The target is an outer membrane lipoprotein-sorting protein from Gammaproteobacteria: MIIRTLCASILLLFISHAWALKAPPYPQGELNGQQIAEQVYAVSHGLLVRNAESKQHGKEVAVLVNRAPLERRKNGRRPIVNTFETYGNSHPRNPELDSMQMAIIKSGKAKGTGILFVSYTNQEKSGIMSVWLPALRKIRRINEPSYEDTWVGTNLTYGELVLRKPEDEVHELLRKDIFQDCLPVMTLGPKEVSRYTRKLPTSQCGHKDKAVYVVKSTTKFKNWWYDYHISEIDTRTFAIYRTVYYKAGKKIKTIVIDWQSLDQEDPRIQYPRYIYAITHDSGVDSMVYVPRSTIQLNQDLPDEFWSEATLKKFGKR

The starting design is a 67-residue minibinder: MLEFFKKVWKYFTKEELEESYEYFKKQLESDLANRDNADDLEEMEESIKLLIQMLEELEKFIKEKDQ

Modelled complex:
């Protein structure tokens, strides 16, 4: 009786600890499109960790590169390059909050700009975006971005990165397949390279021969910028390697992500080593590169770290 | 980054837009004064081009507040 009581107490401690994260359990059995999409959401939205950050480590820092439409690049328009840090918490202690995400611009004319996005558990309640503006030395609160709004000047939308929920689309598992391609990268000409882009990664071919789900996701939104996208999702890790967006049967945009292991027991715990996105008609493209050395998980940070006061402190540096 | 600033500038008063204009104008003047002494001349030229673009867009936002 005493031994069984002690074992039950130990089990309750494990259960209590597991409830601290919102992520679904590692799946068992055959999955449908909706269940696959829920696993992908957990991977891409940091639900499997308490918090995660990309923080400058020595000379290594996350890099963001944006290019104008191809016609303007032919006329000498150079890439816009920024470096940045991010701090993500998808498990706020306040149950009314769903997530707190912070980004700090580290270089260029936007240096010291800070962005804090706080979202609510109640999906009918619009989130709050707070911006620290070095030009004004002020915080400015602005409306939650729309799903189709672009993130910090990229061709990546807030819907794609943050706001879109699995329930915003209808997900159909089309088939299981083998991933057969290298992931493209932004290819900079000699006159486009600068000090932060000399070490951008080359094409990742290491995901070839991995088993994937092929999932079609059809938007529920009316008059939307896409009809559906098709995603290739690792069957073990739930990383999306490639998503292709379609409108009226035409490819309009491709996003690839070089998901890489963080060597955790749960293989779904990963970081996006690079993201490359191209808008096919215009040739507008964006690349995000996150060096492995910048990643930290589960840091001892209080919830008040995700605050306007912290934006101000980082902005003054 | 310019497109991000343009979305934020929609929330600015005319005074805040003018303050932002002066902030970036001073940065442009500094870059022009140090143009030939930059560690990376190509980065300096891109900085100057970006600042000019930001100032041009801020002028449009300021003008819109007069209408």
């Amino acid at each position: 009786m005493i031994i069984r009581t002690l074992c039950a107490s130990i089990l309750l401690l494990f259960i209590s600890h597991a409830w601290a994260l919102k992520a679904p359990p590692y799946p068992q059995g055959e999955l449908n499109g909706q269940q696959i999409a829920e696993q992908v959401y957990a991977v891409s939205h940091g639900l499997l960790v308490r918090n995660a950050e990309s923080k400058q480590h020595g000379k290594e820092v996350a890099v963001l590169v944006n290019r104008a439409p191809l016609e303007r690049r032919k006329n000498g328009r150079r890439p816009i390059v920024n470096t940045f840090e991010t701090y993500g918490n998808s498990h706020p202690r306040n149950p009314e909050l769903d997530s707190m995400q912070m980004a700090i611009i580290k270089s260029g004319k936007a240096k010291g700009t800070g962005i804090l996005f706080v979202s609510y558990t109640n999906q009918e309640k619009s989130g709050i975006m707070s911006v620290w503006l070095p030009a004004l030395r002020k915080i400015r609160r602005i409306n939650e971005p729309s799903y189709e709004d672009t993130w910090v000047g990229t061709n990546l939308t807030y819907g794609e990165l943050v706001l879109r929920k699995p329930e915003d689309e209808v997900h159909e598992l089309l088939r299981k397949d083998i991933f057969q391609d290298c992931l493209p990268v932004m290819t900079l000409g000699p006159k486009e390279v600068s000090r932060y882009t000399r070490k951008l990664p080359t094409s990742q071919c290491g995901h070839k021969d991995k088993a994937v789900y092929v999932v079609k996701s059809t938007t529920k939104f009316k008059n939307w910028w896409y009809d559906y996208h098709i995603s290739e999702i690792d069957t073990r890790t739930f990383a999306i390697y490639r998503t292709v967006y379609y409108k009226a049967g035409k490819k309009i945009k491709t996003i690839v992500i070089d998901w890489q292991s963080l060597d955790q027991e749960d293989p779904r715990i990963q970081y996006p080593r690079y993201i490359y996105a191209i808008t096919h008609d215009s040739g507008v493209d964006s690349m995000v590169y996150v060096p492995r050395s910048t990643i930290q998980l589960n840091q001892d940070l209080p919830d008040e770290f995700w605050s306007e006061a912290t934006l101000k402190k980082f902005g003054k540096r | 980054m310019l497109e991000f600033f343009k979305k934020v500038w929609k929330y600015f008063t005319k005074e805040e837009l003018e303050e932002s204009y002066e902030y970036f104008k001073k940065q442009l003047e500094s870059d022009l004064a140090n143009r030939d002494n930059a560690d990376d001349l190509e980065e300096m030229e891109e900085s100057i081009k970006l600042l000019i673009q930001m100032l041009e867009e801020l002028e449009k936002f300021i003008k819109e507040k007069d209408q």

The binder's first helix lies across a hydrophobic patch that includes the target's Ile115, Val131, Leu133 and Ile142. Its second and third helices reach positively charged target residues, including Arg78, Lys109, Lys138, Arg140 and Arg195.

All structures and changes in binding here come from computation, not measurement. Each variant carries mutations in the binder and is compared with the reference, the best design so far.

## Position 50

Would Leu50 to Phe make the binder hold the target any differently from the starting design? Yes, it is predicted to bind more strongly.

On the third helix, the leucine only grazes the target's Lys109, whereas phenylalanine rests against it. The broad ring probably covers more of the lysine's hydrocarbon stem. This variant becomes the reference.

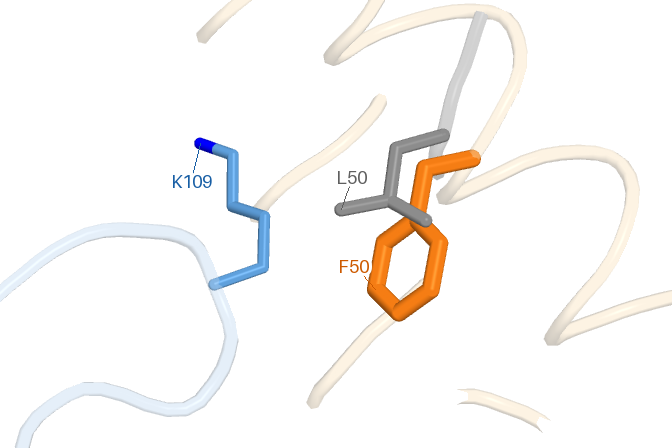
Leu50 to Phe beside the target's Lys109, with the old side chain gray, the new one orange and the target blue. Each close-up shows one of several predicted models, with close polar atoms joined by dashes; only those that persist from model to model count as bonds in the text.

## Positions 1 and 12

What do Met1 to Pro and Phe12 to Trp do to affinity? They lower it sharply in the prediction, and the reference stays.

Met1 lies against the target's Ala110 and Val152, and Phe12 against its Leu133 and Leu136. The variant cannot be placed reliably on the target. Proline may lack methionine's reach, or tryptophan may be too bulky.

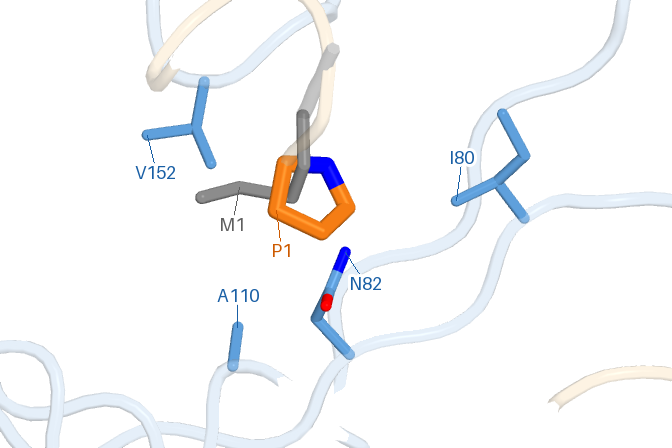
Met1 to Pro, with the target's Ile80, Asn82, Ala110 and Val152.

## Positions 8 and 16

How does a variant with Val8 to Pro and Glu16 to Asp compare with the reference? Its predicted affinity falls far short, so it is dropped.

Val8 touches the target's Leu133, while Glu16 forms salt bridges with its Lys138 and Arg140. No dependable complex emerges after the change. Proline within the first helix is the likelier culprit, since it interrupts backbone hydrogen bonding.

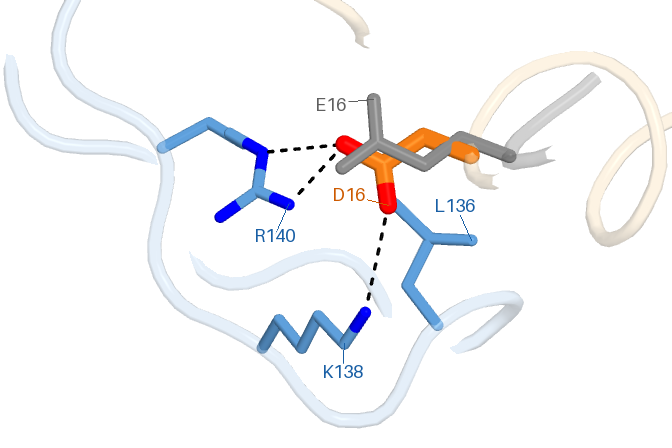
Glu16 to Asp, with the target's Leu136, Lys138 and Arg140.

## Positions 19 and 51

Would Glu19 to Lys and Leu51 to Lys alter binding? Yes, it is computed to be much weaker, and neither is kept.

In the reference, Glu19 meets the target's Leu136 and Leu51 meets its Lys109. The new contacts are uncertain, but adding lysines opposite an already positive surface plausibly causes repulsion.

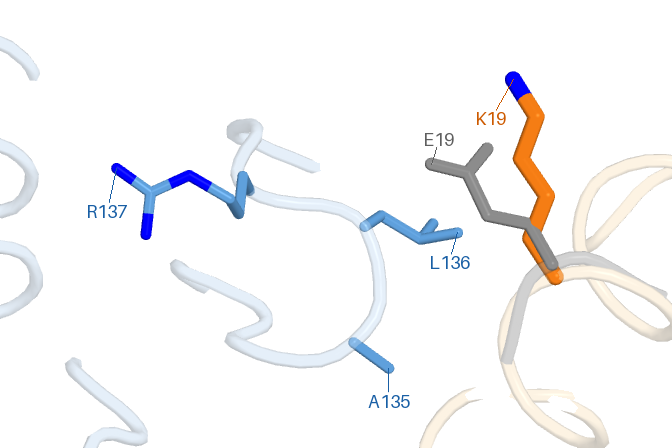
Glu19 to Lys, near the target's Ala135, Leu136 and Arg137.

## Positions 7 and 47

What happens to affinity with Lys7 to Tyr and Ser47 to Asn? It is predicted to rise, and both mutations are carried forward.

On the first helix, Lys7 forms a salt bridge with the target's Asp149. Tyrosine instead lies against the target's Ile142 and Pro145 and hydrogen-bonds to its Asn143 backbone, although the binder's Tyr11 loses its own bond to that backbone. On the third helix, Asn47 makes fuller contact with the target's Lys109 than serine does. Either closer fit could account for the gain.

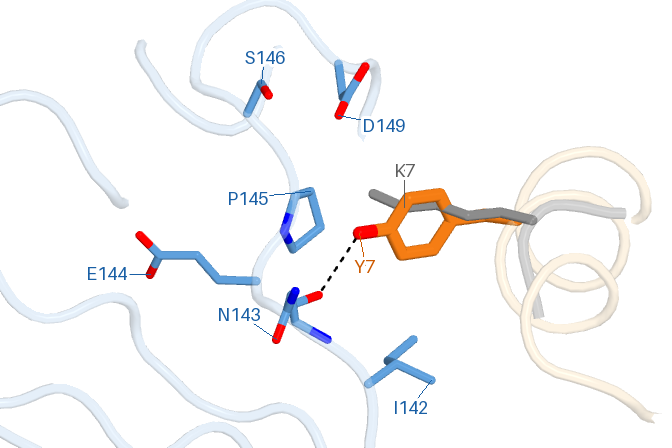
Lys7 to Tyr, with the target's Ile142, Asn143, Pro145 and Asp149.

## Positions 3 and 51

How do Glu3 to Tyr and Leu51 to Asp measure up against the reference? The variant matches it closely in modelled affinity and is not adopted.

Glu3 rests on the target's Gly153, which tyrosine only skims. Asp51 replaces leucine's packing against the target's Lys109 with a salt bridge, and the binder's Gln27 gains a hydrogen bond to that lysine. Meanwhile, the binder's Val8 and Phe24 lose hydrophobic contacts, so gains and losses may cancel.

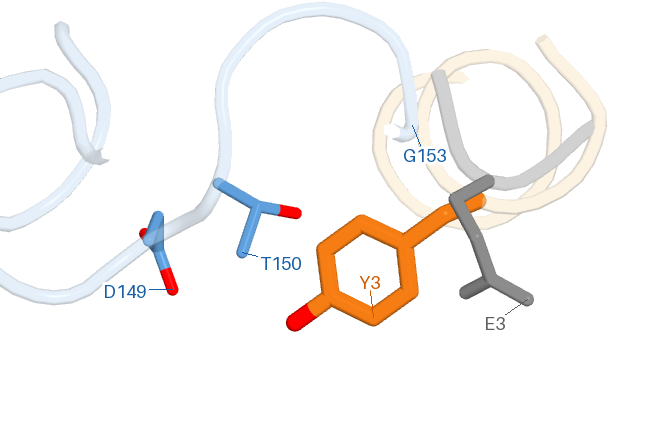
Glu3 to Tyr, beside the target's Asp149, Thr150 and Gly153.

## Positions 31 and 50

Would Asp31 to Phe and Phe50 to Val change the binder's grip? Yes, the expected binding is far weaker, so the reference stands.

Both original residues engage the target's Lys109, Asp31 by a salt bridge and Phe50 by packing. The variant has no trustworthy placement, perhaps because that lysine loses a charge partner and an aromatic cover together.

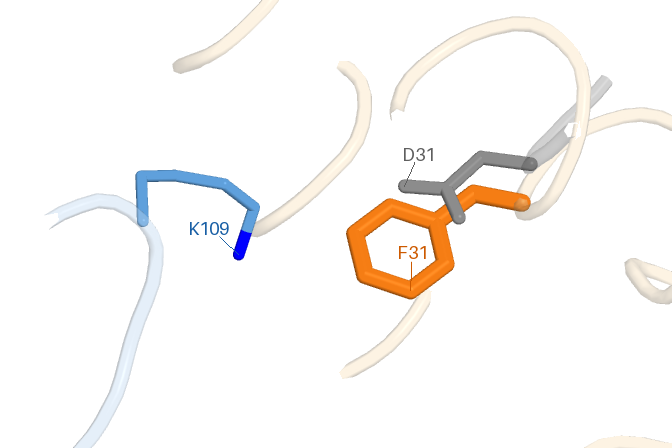
Asp31 to Phe, next to the target's Lys109.

## Positions 9, 19 and 24

What do Trp9 to Asn, Glu19 to Ile and Phe24 to Tyr do to affinity? They leave the prediction essentially unchanged, and none is retained.

Position 9 has no consistent target contact in either form. On the second helix, Ile19 keeps glutamate's contact with the target's Leu136, and Tyr24 keeps phenylalanine's with its Ala135. These positions appear tolerant, although the binder's Met1 and Val8 lose some packing.

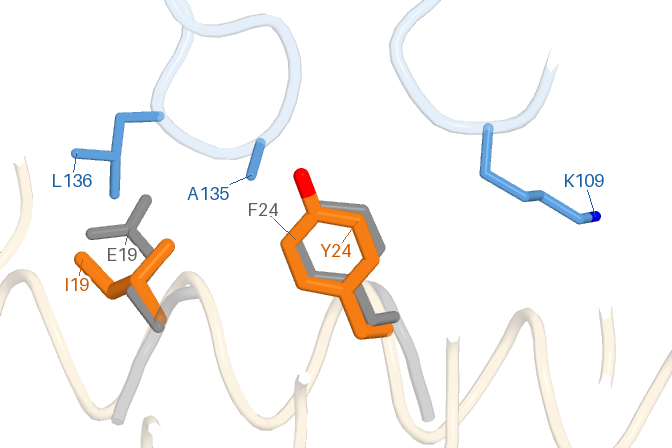
Glu19 to Ile and Phe24 to Tyr, with the target's Lys109, Ala135 and Leu136.

## Position 16

How does Glu16 to Trp compare with the reference? It falls far below it in predicted affinity and is discarded.

From the second helix, Glu16 leans on the target's Leu136 and pairs with its Lys138 and Arg140. With tryptophan, the bound arrangement is unresolved. A bulky neutral ring cannot form those salt bridges, which likely explains the loss.

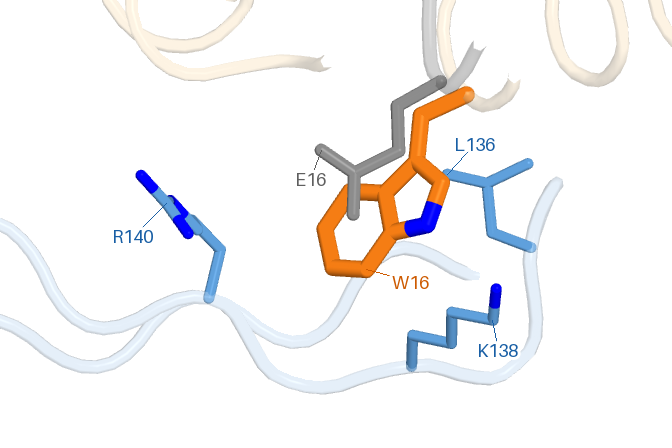
Glu16 to Trp, among the target's Leu136, Lys138 and Arg140.

## Positions 20 and 42

Would Ser20 to Arg and Glu42 to Asp make a difference? Yes, modelled binding weakens greatly, and both are left behind.

Ser20 just brushes the target's Ala135 and Leu136, and Glu42 forms a salt bridge with its Arg78. Without a reliable structure for the variant, the cause is open: arginine may crowd that target loop, or the shorter acid may reach its partner poorly.

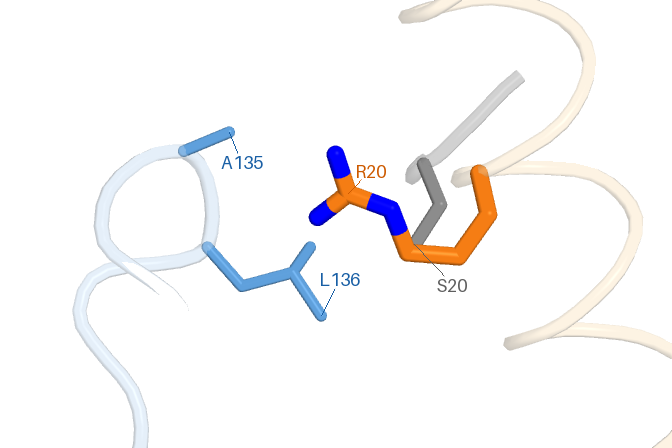
Ser20 to Arg, beside the target's Ala135 and Leu136.

## Positions 7 and 47 again

What is the effect of Tyr7 to His and Asn47 to Asp? Computed affinity is about the same, so Tyr7 and Asn47 stay.

Histidine gives up tyrosine's backbone hydrogen bond and makes only glancing contact with the target's Ile142. Asp47, like asparagine, sits against the target's Lys109. Its negative charge might compensate, but the contacts alone do not explain the tie.

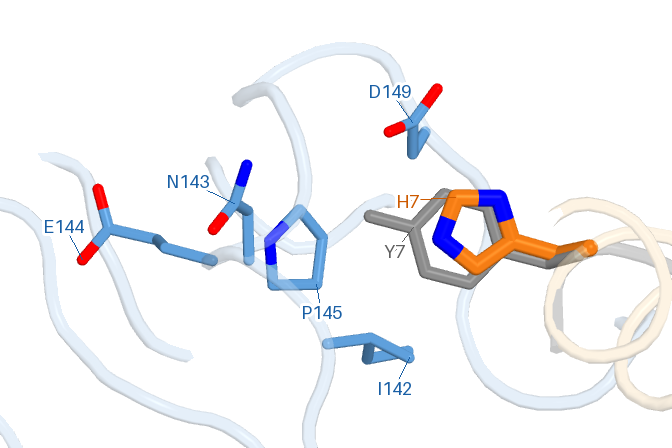
Tyr7 to His, with the target's Ile142, Asn143, Glu144 and Pro145.

## Positions 16 and 51

Where do Glu16 to Leu and Leu51 to Met leave the binder relative to the reference? Far behind in predicted affinity, so neither is taken up.

The variant's contacts cannot be assigned with confidence. Methionine is a mild substitute for the leucine against the target's Lys109, so suspicion falls on Leu16, which has no charge to offer the target's Lys138 and Arg140.

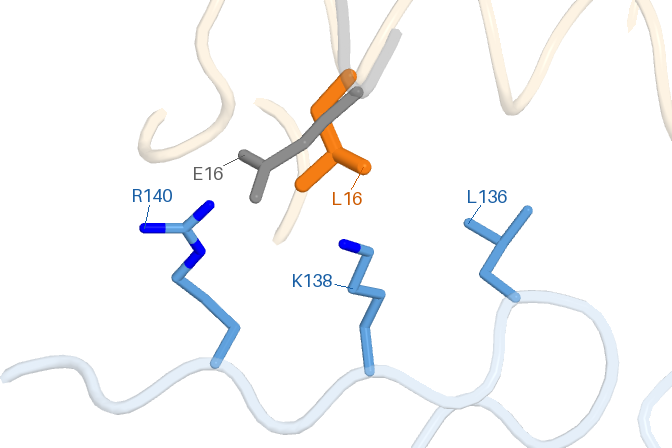
Glu16 to Leu, with the target's Leu136, Lys138 and Arg140.

## Positions 16 and 46

Would Glu16 to Arg and Glu46 to Lys shift binding? Yes, it is predicted to be far weaker, and the reference holds.

Glu16 pairs with the target's Lys138 and Arg140, and Glu46, on the third helix, with its Arg78. No convincing complex is found for the variant. Reversing both charges probably turns attraction into repulsion.

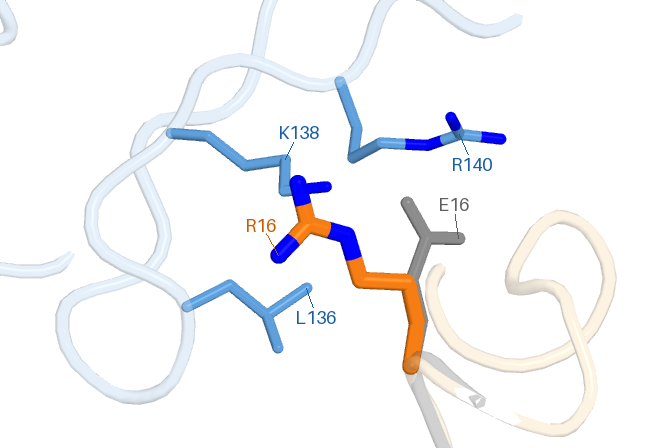
Glu16 to Arg, with the variant laid onto the reference's pose beside the target's Leu136, Lys138 and Arg140.

## Positions 24, 40 and 43

What do Phe24 to Met, Asp40 to Glu and Glu43 to Asp do to affinity? They cause a large computed drop, and the variant is set aside.

Met24 loses most of phenylalanine's contact with the target's Ala135. Either acid at loop position 40 only grazes the target's Arg195, and Asp43 preserves the salt bridge to it. Elsewhere in the binder, Met1, Tyr7 and Glu16 lose packing while Val8 and Ser20 gain some. These modest shifts do not clearly explain so large a drop.

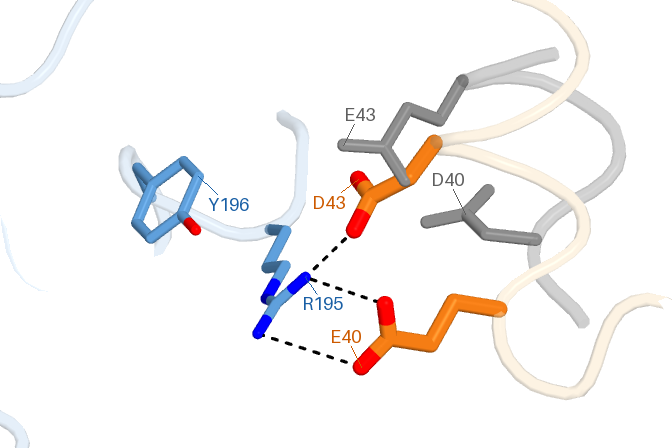
Glu43 to Asp and Asp40 to Glu, near the target's Arg195 and Tyr196.

## Positions 4 and 42

How does a variant with Phe4 to Arg and Glu42 to Lys fare against the reference? Its expected affinity is far lower, and it is not kept.

Phe4, on the first helix, nestles among the target's Ile115, Met129, Val131 and Val152, while Glu42 pairs with its Arg78. The variant's placement is uncertain. Burying a charge among hydrophobic residues and setting lysine opposite arginine could each be costly.

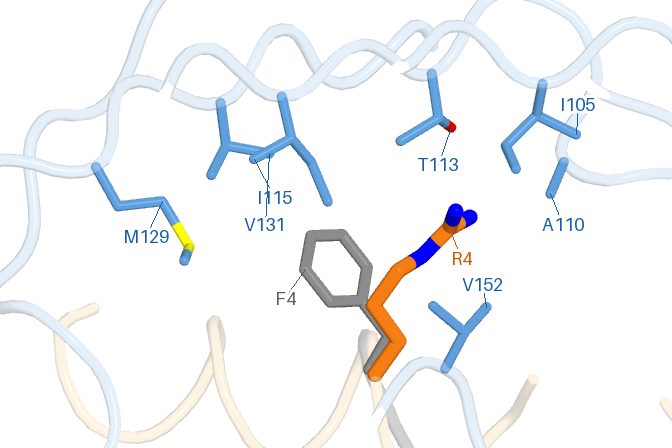
Phe4 to Arg, among target residues including Ile115, Met129, Val131 and Val152.

## Positions 12, 16 and 49

Would Phe12 to Leu, Glu16 to Asp and Lys49 to Arg change binding? Yes, it is predicted to be much stronger, and all three enter the reference.

In the loop after the first helix, Leu12 keeps contact with the target's Leu133 and touches its Arg140 in place of Leu136. Asp16 preserves the salt bridges to the target's Lys138 and Arg140. On the third helix, Lys49 has no steady partner, but Arg49 lies against the target's Arg77 despite their like charges. The binder's Glu42 loses its salt bridge.

The smaller residues may fit more snugly, and the flat ends of arginines can stack, but no mutation can be credited alone.

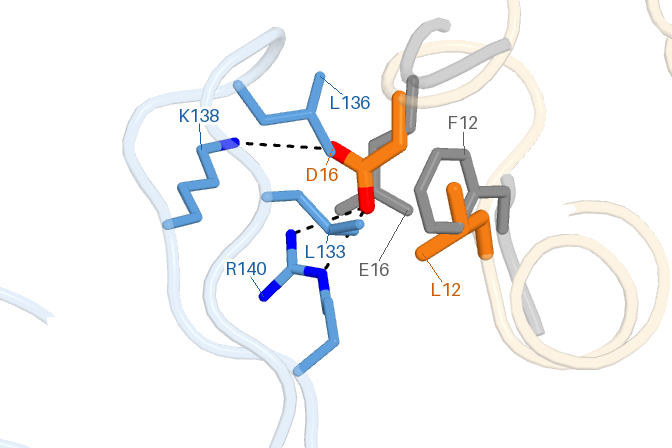
Glu16 to Asp and Phe12 to Leu, with the target's Leu133, Leu136, Lys138 and Arg140.

## Positions 16, 40 and 46

What becomes of affinity with Asp16 to Tyr, Asp40 to Glu and Glu46 to Asn? It is predicted to fall, leaving the reference in place.

Tyr16 touches the target's Leu136, Lys138 and Arg140 but loses aspartate's salt bridges. Position 40 switches its salt bridge from the target's Arg78 to its Arg198, while Asn46 keeps glutamate's contact with Arg78. Removing two acids from this interface plausibly weakens the attraction.

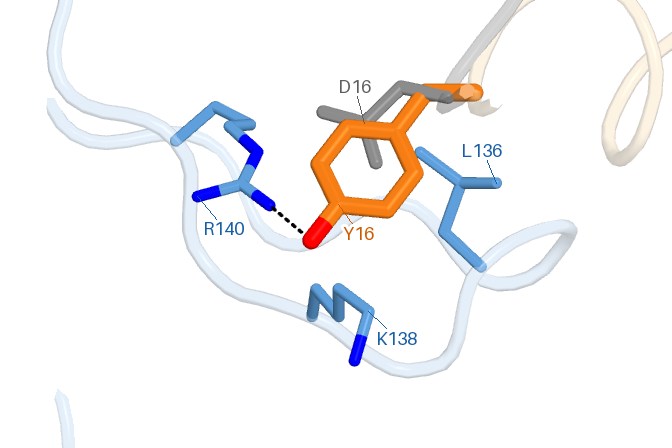
Asp16 to Tyr, beside the target's Leu136, Lys138 and Arg140.

## What the target wants

The best design overall combines Lys7 to Tyr, Phe12 to Leu, Glu16 to Asp, Ser47 to Asn, Lys49 to Arg and Leu50 to Phe. Its interface is confidently modelled, and it is predicted to bind far better than the start.

Its sequence is: MLEFFKYVWKYLTKEDLEESYEYFKKQLESDLANRDNADDLEEMEENIRFLIQMLEELEKFIKEKDQ

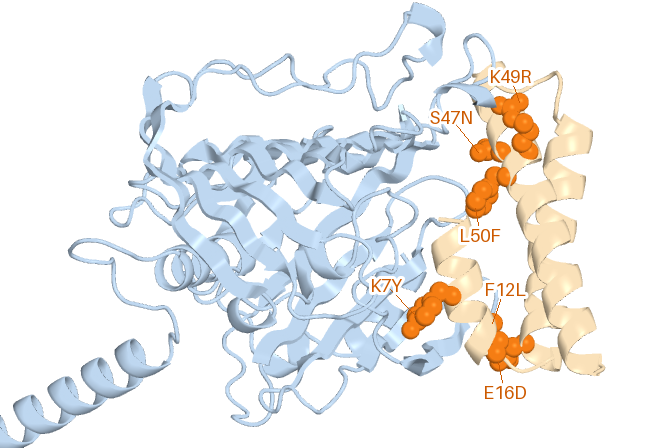
The whole final complex, with the target pale blue, the binder pale orange and side chains that differ from the start as orange spheres.

The predictions favor a hydrophobic face in and around the binder's first helix, where Met1, Phe4, Phe5, Val8, Tyr11 and Leu12 cover the target's nonpolar patch. Tyr7 adds packing and backbone hydrogen bonds, though it appears replaceable.

They also favor an acid at binder position 16, facing the target's Lys138 and Arg140: every variant without one fares worse. The target's Lys109 suits an aromatic ring at binder position 50, with Asp31 supplying the opposite charge. Binder acids at 40, 42, 43 and 46 complement the target's Arg78 and Arg195.

Mostly on the evidence of combined mutations, the predictions discourage proline in the first helix, charge at position 4 and new positive residues facing the target's lysines and arginines. The binder's Arg49 shows that a like-charge contact can be accommodated, but it replaces a lysine and so adds no positive charge.